# Mutating a minibinder against a MerR family regulator

The target is a MerR family transcriptional regulator from Lachnospiraceae, possibly a single domain of it.

Target sequence: MGKKELTDEYVAMIAGVAAEKAVEAYRKMEDTERKKRERTESKPAKTKKLLTAYRRMKTDVADTEELTEAEKREFRWRFIEDLMGSAGNNCDRTEKDIEKYETKRKQNLFYVQIIDRAMKLYKQECESSPYEEDVRRYREVHAMYIADEPKTVQQISELENVSDKTVYNDFRIACAAISVYLLGA

Starting binder sequence: SLEELEKKLKEDLKKIFSKRYKGNPKLKEIVAEMFLENFIDAIKEKNYKGAILLIINLIENSKAPKEDFEKFIKHLGEYLKEEIKKELS

Here is the predicted structure of the unmutated complex.
């Protein structure tokens, strides 16, 4: 079998496997199973964990301005698994040798860049909304997780003139919206 | 052509995202491009688990009809096949 025919067969196999698994996943998903999956370790909950680690990651990022394509591929795979896999969030994973320390700093850089982009897009969504509470939610999440000087829930509730309960609910809603911008879905 | 297939892929994704970004076509375009880039990269890197997880996430977040997803998957297969043919020719 020639190299071109093998490559075409390979592409068809990948497309077929991806399509089959997507259809299978869709068929097996009932409302109950979707709700259980969201409650146990939902994508919004994993997003919140990621945002909680943002400042720590940002203080320990690699000096480089560019990651190699191989590094980007590896970190994208880890990010997809962290956000959507069955395992817990791996952004706090500790490397066990010196070589892995620099890899962790590069991963932190990659993750910080994804979060920064997601926050920019979330801001644009909120600013285009006719509802003031959407912009409020952006300000609260930014103050809590992103700004250089973090604010407490109490400080945020006072600044925004809402209850602490409202602030926690705003975080939940914001994390659900932000999660879409982390991977484009 | 690859350009025609890429346009089809973007239109499929925009239809899938239509409810979420009603009235904001710029964000809809950006999100569709982000998803497509991540999915194609996952397939090219043989990251099939990642590709499956991206599809599951798309289904869970969009609530679009099944046929919209199937159309996207069909066009994505055609796009990848054509891209490989171009690279080898």
């Amino acid at each position: 079998m020639g190299k071109k025919e093998l490559t075409d067969e390979y592409v068809a196999m990948i497309a077929g496997v991806a399509a089959e698994k997507a259809v299978e996943a869709y068929r097996k998903m009932e409302d109950t199973e979707r709700k259980k999956r969201e409650r146990t370790e939902s994508k919004p909950a994993k997003t919140k964990k990621l945002l909680t680690a943002y400042r720590r990651m940002k203080t320990d990022v690699a000096d480089t301005e560019e990651l190699t394509e191989a590094e980007k591929r590896e970190f994208r795979w880890r990010f997809i698994e962290d956000l959507m896999g069955s395992a817990g969030n791996n952004c706090d994973r500790t490397e066990k040798d010196i070589e892995k320390y620099e890899t962790k700093r590069k991963q932190n850089l990659f993750y910080v860049q994804i979060i920064d982009r997601a926050m920019k897009l979330y801001k644009q969504e909120c600013e285009s909304s006719p509802y003031e509470e959407d912009v409020r939610r952006y300000r609260e999440v930014h103050a809590m997780y992103i700004a250089d000087e973090p604010k407490t829930v109490q400080q945020i509730s006072e600044l925004e003139n809402v209850s602490d309960k409202t602030v926690y609910n705003d975080f939940r809603i914001a994390c659900a919206a932000i999660s879409v911008y982390l991977l484009g879905a | 052509s690859l350009e025609e297939l890429e346009k089809k892929l973007k239109e499929d994704l925009k239809k899938i995202f239509s409810k979420r970004y009603k009235g904001n076509p710029k964000l809809k375009e950006i999100v569709a491009e982000m998803f497509l880039e991540n999915f194609i990269d996952a397939i090219k890197e043989k990251n099939y688990k990642g590709a499956i997880l991206l599809i599951i996430n798309l289904i869970e977040n969009s609530k679009a009809p099944k046929e919209d997803f199937e159309k996207f998957i069909k066009h994505l297969g055609e796009y990848l096949k054509e891209e490989i043919k171009k690279e080898l020719s």

All structures and mutational effects described here come from computational prediction, not measurement.

## Variant 1: G50I

Binder G50, in helix 3, only grazes target W77 and I80. Changing it to isoleucine gives a predicted gain, and the variant becomes the parent, the design on which further mutations are made. I50 rests against target W77, I80 and E81. Its branched hydrocarbon side chain probably fills space that glycine leaves empty beside a largely nonpolar patch.

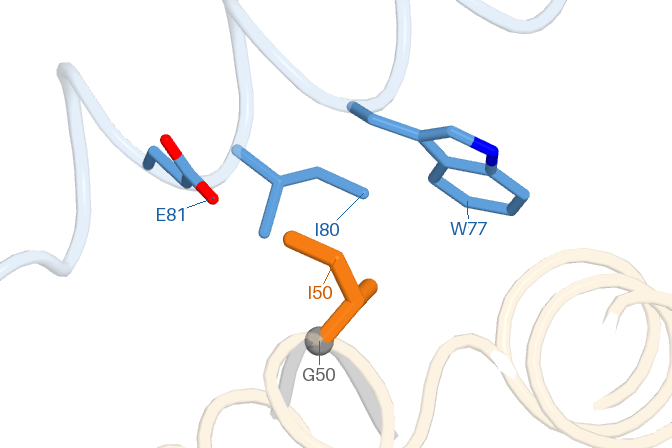
G50I, with the old residue in gray, the new one in orange, and target W77, I80 and E81 in blue. Here and below, any dashes link polar atoms that lie close in one sampled model; a bond that most other predictions lack is treated as absent in the text.

## Variant 2: R20Y+N61M+K81L

Binder R20 (helix 1) forms a salt bridge with target E125, binder N61 (helix 3) hydrogen-bonds to the backbone of target A185, and binder K81 (helix 4) has no lasting target contact. The variant ranks worse. Both polar links disappear: Y20 finds no partner, and M61 and L81 merely brush the target. Exchanging defined interactions for so little packing may explain the loss.

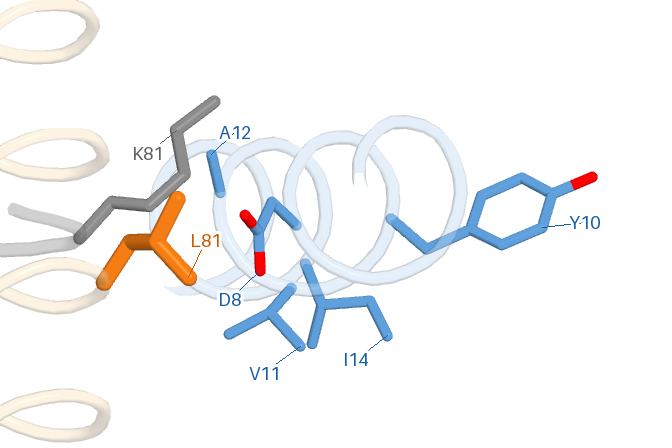
K81L with target D8, Y10, V11, A12 and I14.

## Variant 3: I52F+L53M+L76R

In binder helix 3, I52 lightly touches target A22, and L53 target E81 and M84. L76, in helix 4, does not engage the target. Predicted affinity falls sharply. F52 lies against target K21 and A22, and M53 against target M84, so the contacts do not explain the fall. Binder R76 has no target partner, and its charge may disturb the binder's own packing.

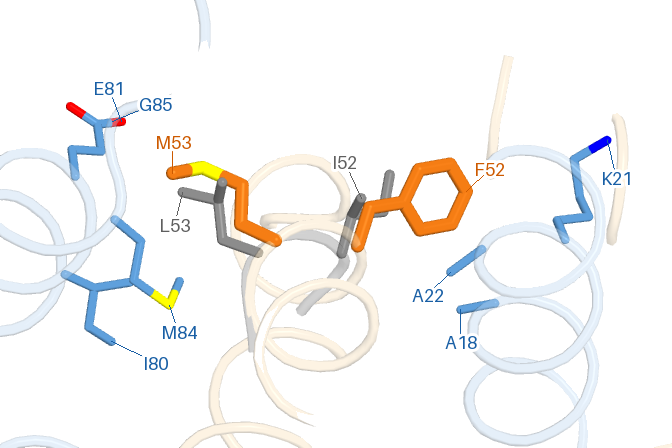
I52F+L53M with target residues including K21, A22, E81 and M84.

## Variant 4: L80R

Binder L80, in helix 4, just reaches target A15. Arginine here brings a large predicted loss. R80 makes no stable target contact, and the binder shifts, losing the links from its R20 to target E125 and from its N57 to target A185. The leucine probably supports nonpolar packing that cannot accommodate a charge.

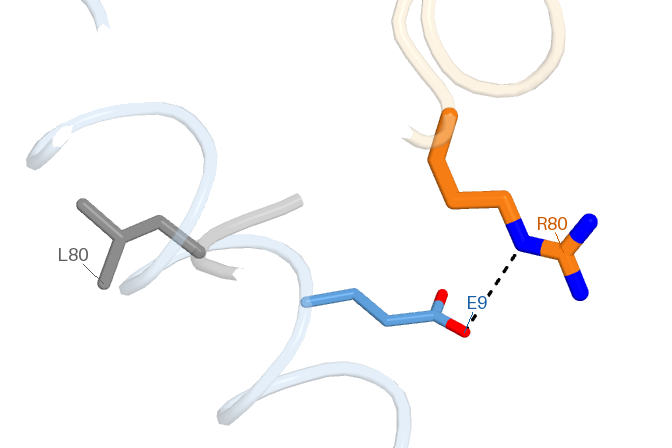
L80R and target E9, with the old binder superimposed on the new pose.

## Variant 5: F35N+K81P

Binder F35, in helix 2, leans on target A185, while K81 has no regular partner. The variant ranks far lower. N35 hydrogen-bonds to the backbone of target G184, but binder M34, E45 and N57 lose contacts. Removing the aromatic ring may loosen the packing, and proline is likely to disrupt helix 4. Either could be responsible.

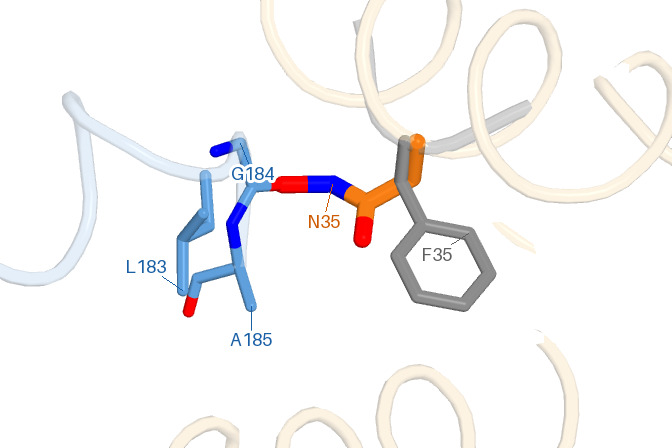
F35N with target L183, G184 and A185.

## Variant 6: R20V+V31T

Binder R20 pairs with target E125, and binder V31, in helix 2, sits against target V180, Y181 and G184. Predicted affinity is essentially unchanged, so the parent stays. T31, similar in shape to valine, still meets Y181 and G184. V20 loses the salt bridge, and the contacts of binder Y21 with target Y181 and binder N24 with target S128 also go. These interactions appear dispensable here.

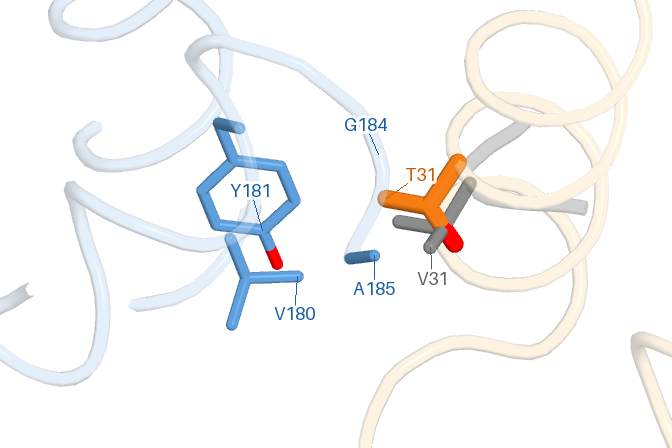
V31T with target V180, Y181, G184 and A185.

## Variant 7: V31S+K66W

Binder V31 again starts against target V180, Y181 and G184, while binder K66, in helix 4, lies near the like charge of target R27. The pair of mutations is predicted to weaken binding. In a shifted pose, W66 meets target V23, and S31 hydrogen-bonds to the G184 backbone but leaves V180 and Y181. Since threonine is tolerated, serine may be too small, although the tryptophan could also be the cause.

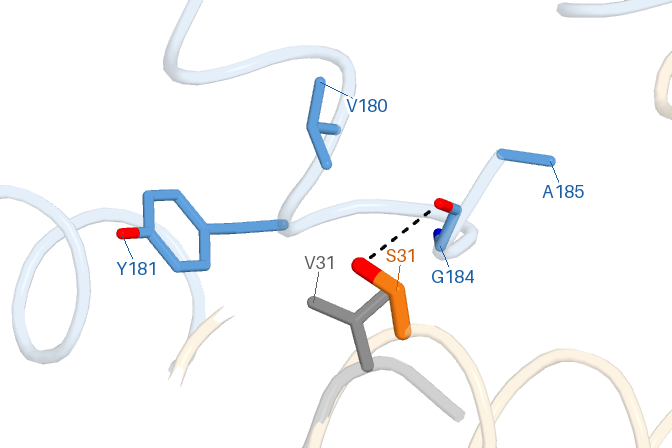
V31S with target V180, Y181, G184 and A185.

## Variant 8: F35Y

This mutation adds a hydroxyl to binder F35, whose ring contacts target A185. The result is a predicted loss. Y35 keeps that contact without gaining a hydrogen bond to the target, while binder R20 loses target E125 and binder Y21 moves from target Y181 to V180. Variant 6 tolerates similar losses, so the cost may instead come from a poorly accommodated hydroxyl in this parent.

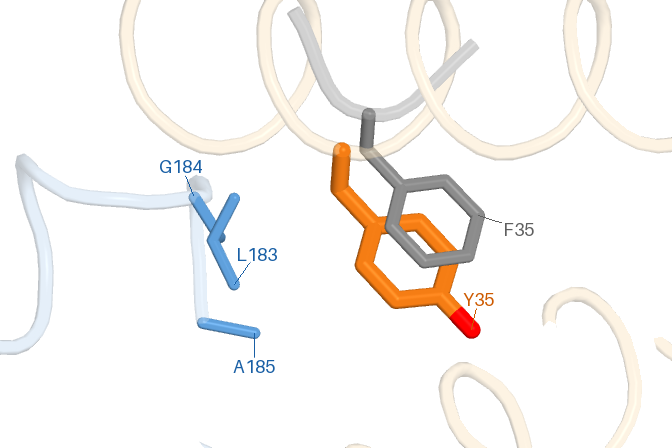
F35Y with target L183, G184 and A185.

## Variant 9: F35M+I84A

Binder F35 touches target A185, and binder I84, in helix 4, has no persistent target contact in this parent. The variant ranks far worse. M35 reaches target G184 and A185, and A84 meets target V11, while binder R20, Y21 and N24 lose the same contacts as in variant 6. The interface offers no clear explanation; the original side chains may help support the binder's fold.

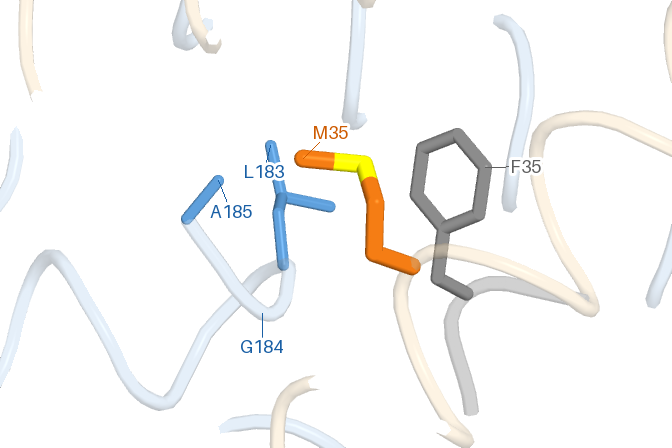
F35M with target L183, G184 and A185.

## Variant 10: G23Y+D41E

Binder G23, in the loop after helix 1, has no target partner. Binder D41, in helix 2, contacts target W77 and forms a salt bridge with target R76. Predicted affinity rises, and both mutations join the parent. Y23 lies against target P130, and the longer E41 pairs with target R73. Aromatic rings pack well with proline, and glutamate suits this basic patch, so either may contribute.

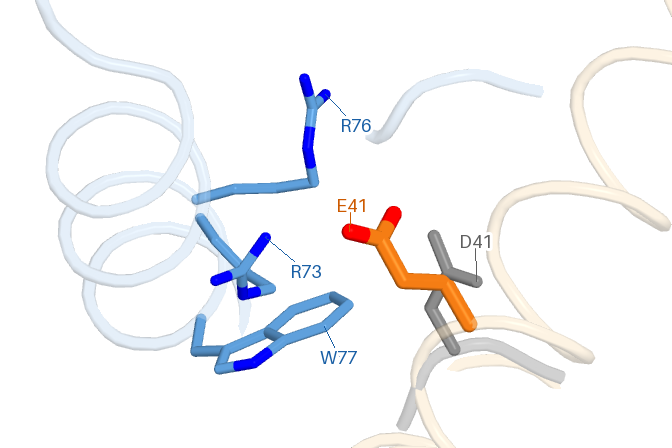
D41E with target R73, R76 and W77.

## Variant 11: E60D+G77A

Binder E60, in helix 3, touches target Y26 and M29 and pairs with target K43. Binder G77, in helix 4, does not engage the target. The ranking hardly moves, and neither mutation is kept. D60 pairs with target R37, apparently trading one salt bridge for another, while A77 adds no target contact.

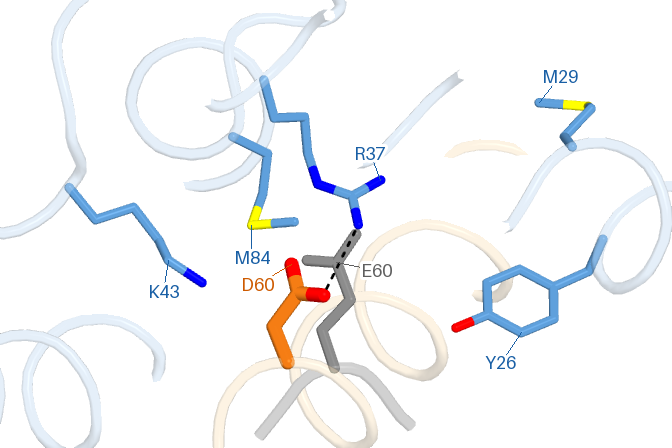
E60D with target Y26, M29, R37, K43 and M84.

## Variant 12: N47F+E70F+K81M

Binder loop residue N47 contacts target W77. In helix 4, E70 has no target partner, and K81 now touches target A12. This combination ranks lower. F47 stays on W77, F70 gains nothing, and M81 moves to target V11 and A15. Binder K49 loses its packing with target E81, and binder I84 with target V11. Those losses, or the cost of replacing polar side chains with oily ones, may account for the result.

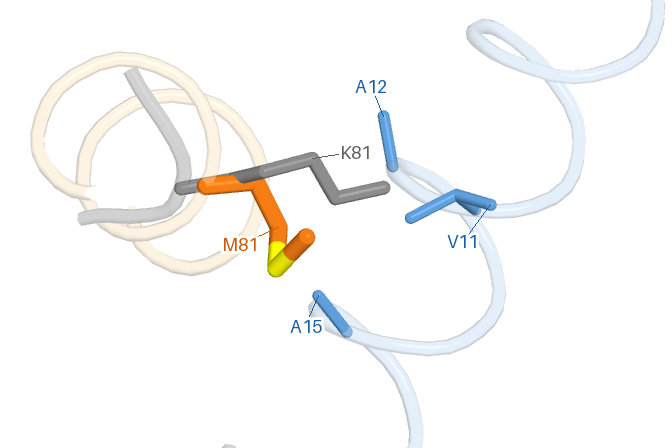
K81M with target V11, A12 and A15, the old binder superimposed on the new pose.

## Variant 13: F35Y

F35Y recurs in a parent that now carries G23Y+D41E, where F35 still rests on target A185. Predicted affinity holds about level, and the parent is retained. Y35 keeps the A185 contact and forms a backbone-to-backbone hydrogen bond with target G184, which does not use the hydroxyl. The contrast with variant 8 suggests that the mutation's effect depends on the surrounding sequence.

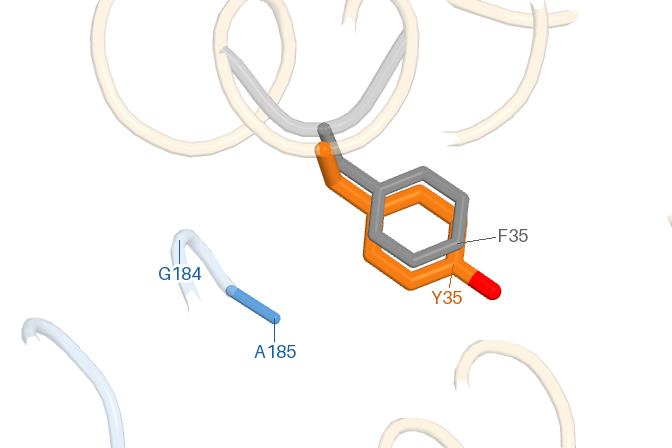
F35Y with target G184 and A185.

## Variant 14: F35Y+N57A+I73A

Binder F35 contacts target A185. N57, in binder helix 3, hydrogen-bonds to target K43 and touches target M84 and L183, while I73, in helix 4, meets target A19 and V23. The variant ranks higher and becomes the parent.

Y35 now nestles against target V180, L183 and G184 and hydrogen-bonds to the V180 backbone. A57 retains target M84, and A73 meets target A19 and E20. Binder F17, E45 and L54 also gain contacts. Because F35Y alone is neutral in the same parent, the gain requires at least one alanine mutation. The smaller side chains may let the binder settle so that the tyrosine finds a partner.

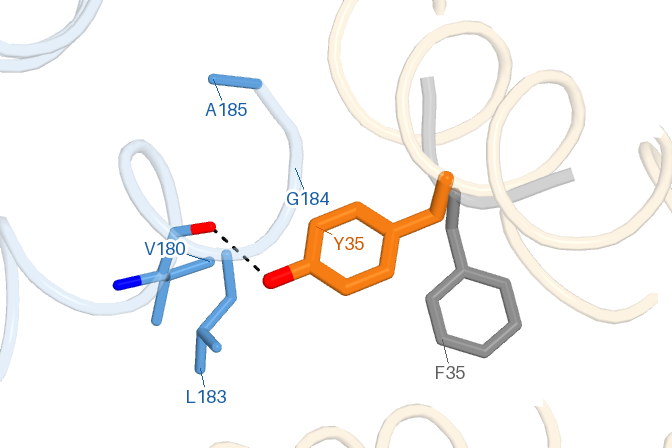
F35Y with target V180, L183, G184 and A185.

## Variant 15: Y23N+I50G+I59E

Binder Y23 rests on target P130. In helix 3, I50 covers target W77, I80 and E81, and I59 touches target V23 and Y26. Replacing all three is predicted to weaken binding, so the parent stands. N23 only skims target S128 and P130, and G50 target W77, while E59 forms a salt bridge with target R27. The new charge pair probably cannot repay the lost packing, consistent with variant 1.

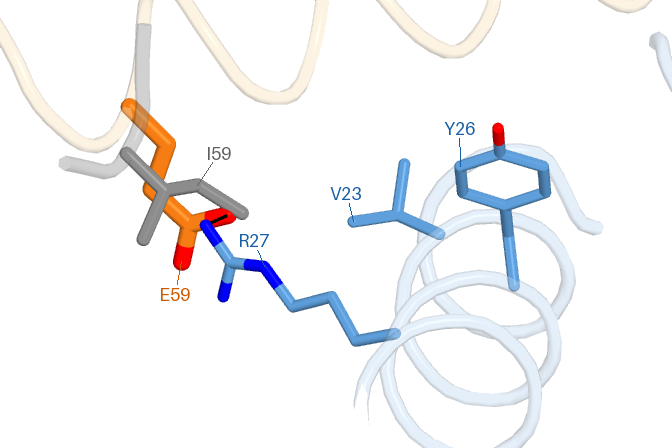
I59E with target V23, Y26 and R27.

## The resulting design

Variant 14 is the best design overall. It carries G23Y+F35Y+D41E+G50I+N57A+I73A and ranks far better than the starting binder.

Final binder sequence: SLEELEKKLKEDLKKIFSKRYKYNPKLKEIVAEMYLENFIEAIKEKNYKIAILLIIALIENSKAPKEDFEKFAKHLGEYLKEEIKKELS

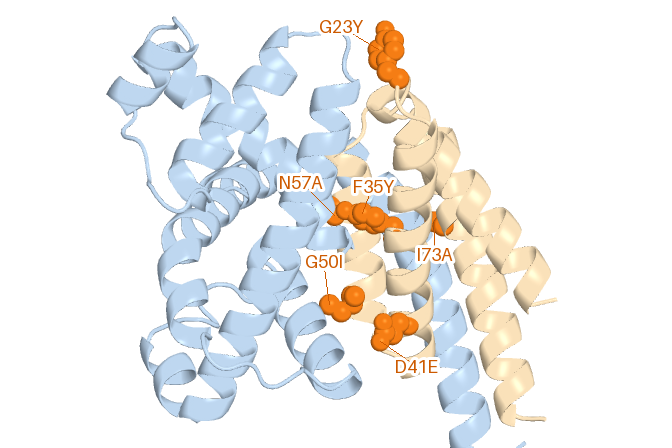
The final complex, with the target in pale blue, the binder in pale orange and the side chains that differ from the start as orange spheres.

## What this target wants from a binder

The predictions favor nonpolar packing from binder helix 3 onto target W77, I80 and M84. Isoleucine at binder position 50 has the clearest support, as the only mutation to give a gain alone. Binder L53 and L54 extend this patch, and I59 covers target V23 and Y26.

Around target V180 to G184, the favored binder has a valine-sized side chain at 31, methionine at 34 and an aromatic ring at 35, with tyrosine favored in the company of alanines at 57 and 73. Binder Y23, against target P130, and E41, near target R73 and R76, are favored as a pair. At binder position 60, either acidic residue finds a basic partner, whereas the salt bridge from position 20 appears optional.

The predictions argue against arginine at binder position 80 and glycine at 50. Less certainly, because these mutations come only in combinations, they also disfavor arginine at 76, serine at 31, loss of the ring at 35 and replacement of K81 by leucine, methionine or proline. A new hydrogen bond or salt bridge does not appear to be worth giving up established nonpolar packing.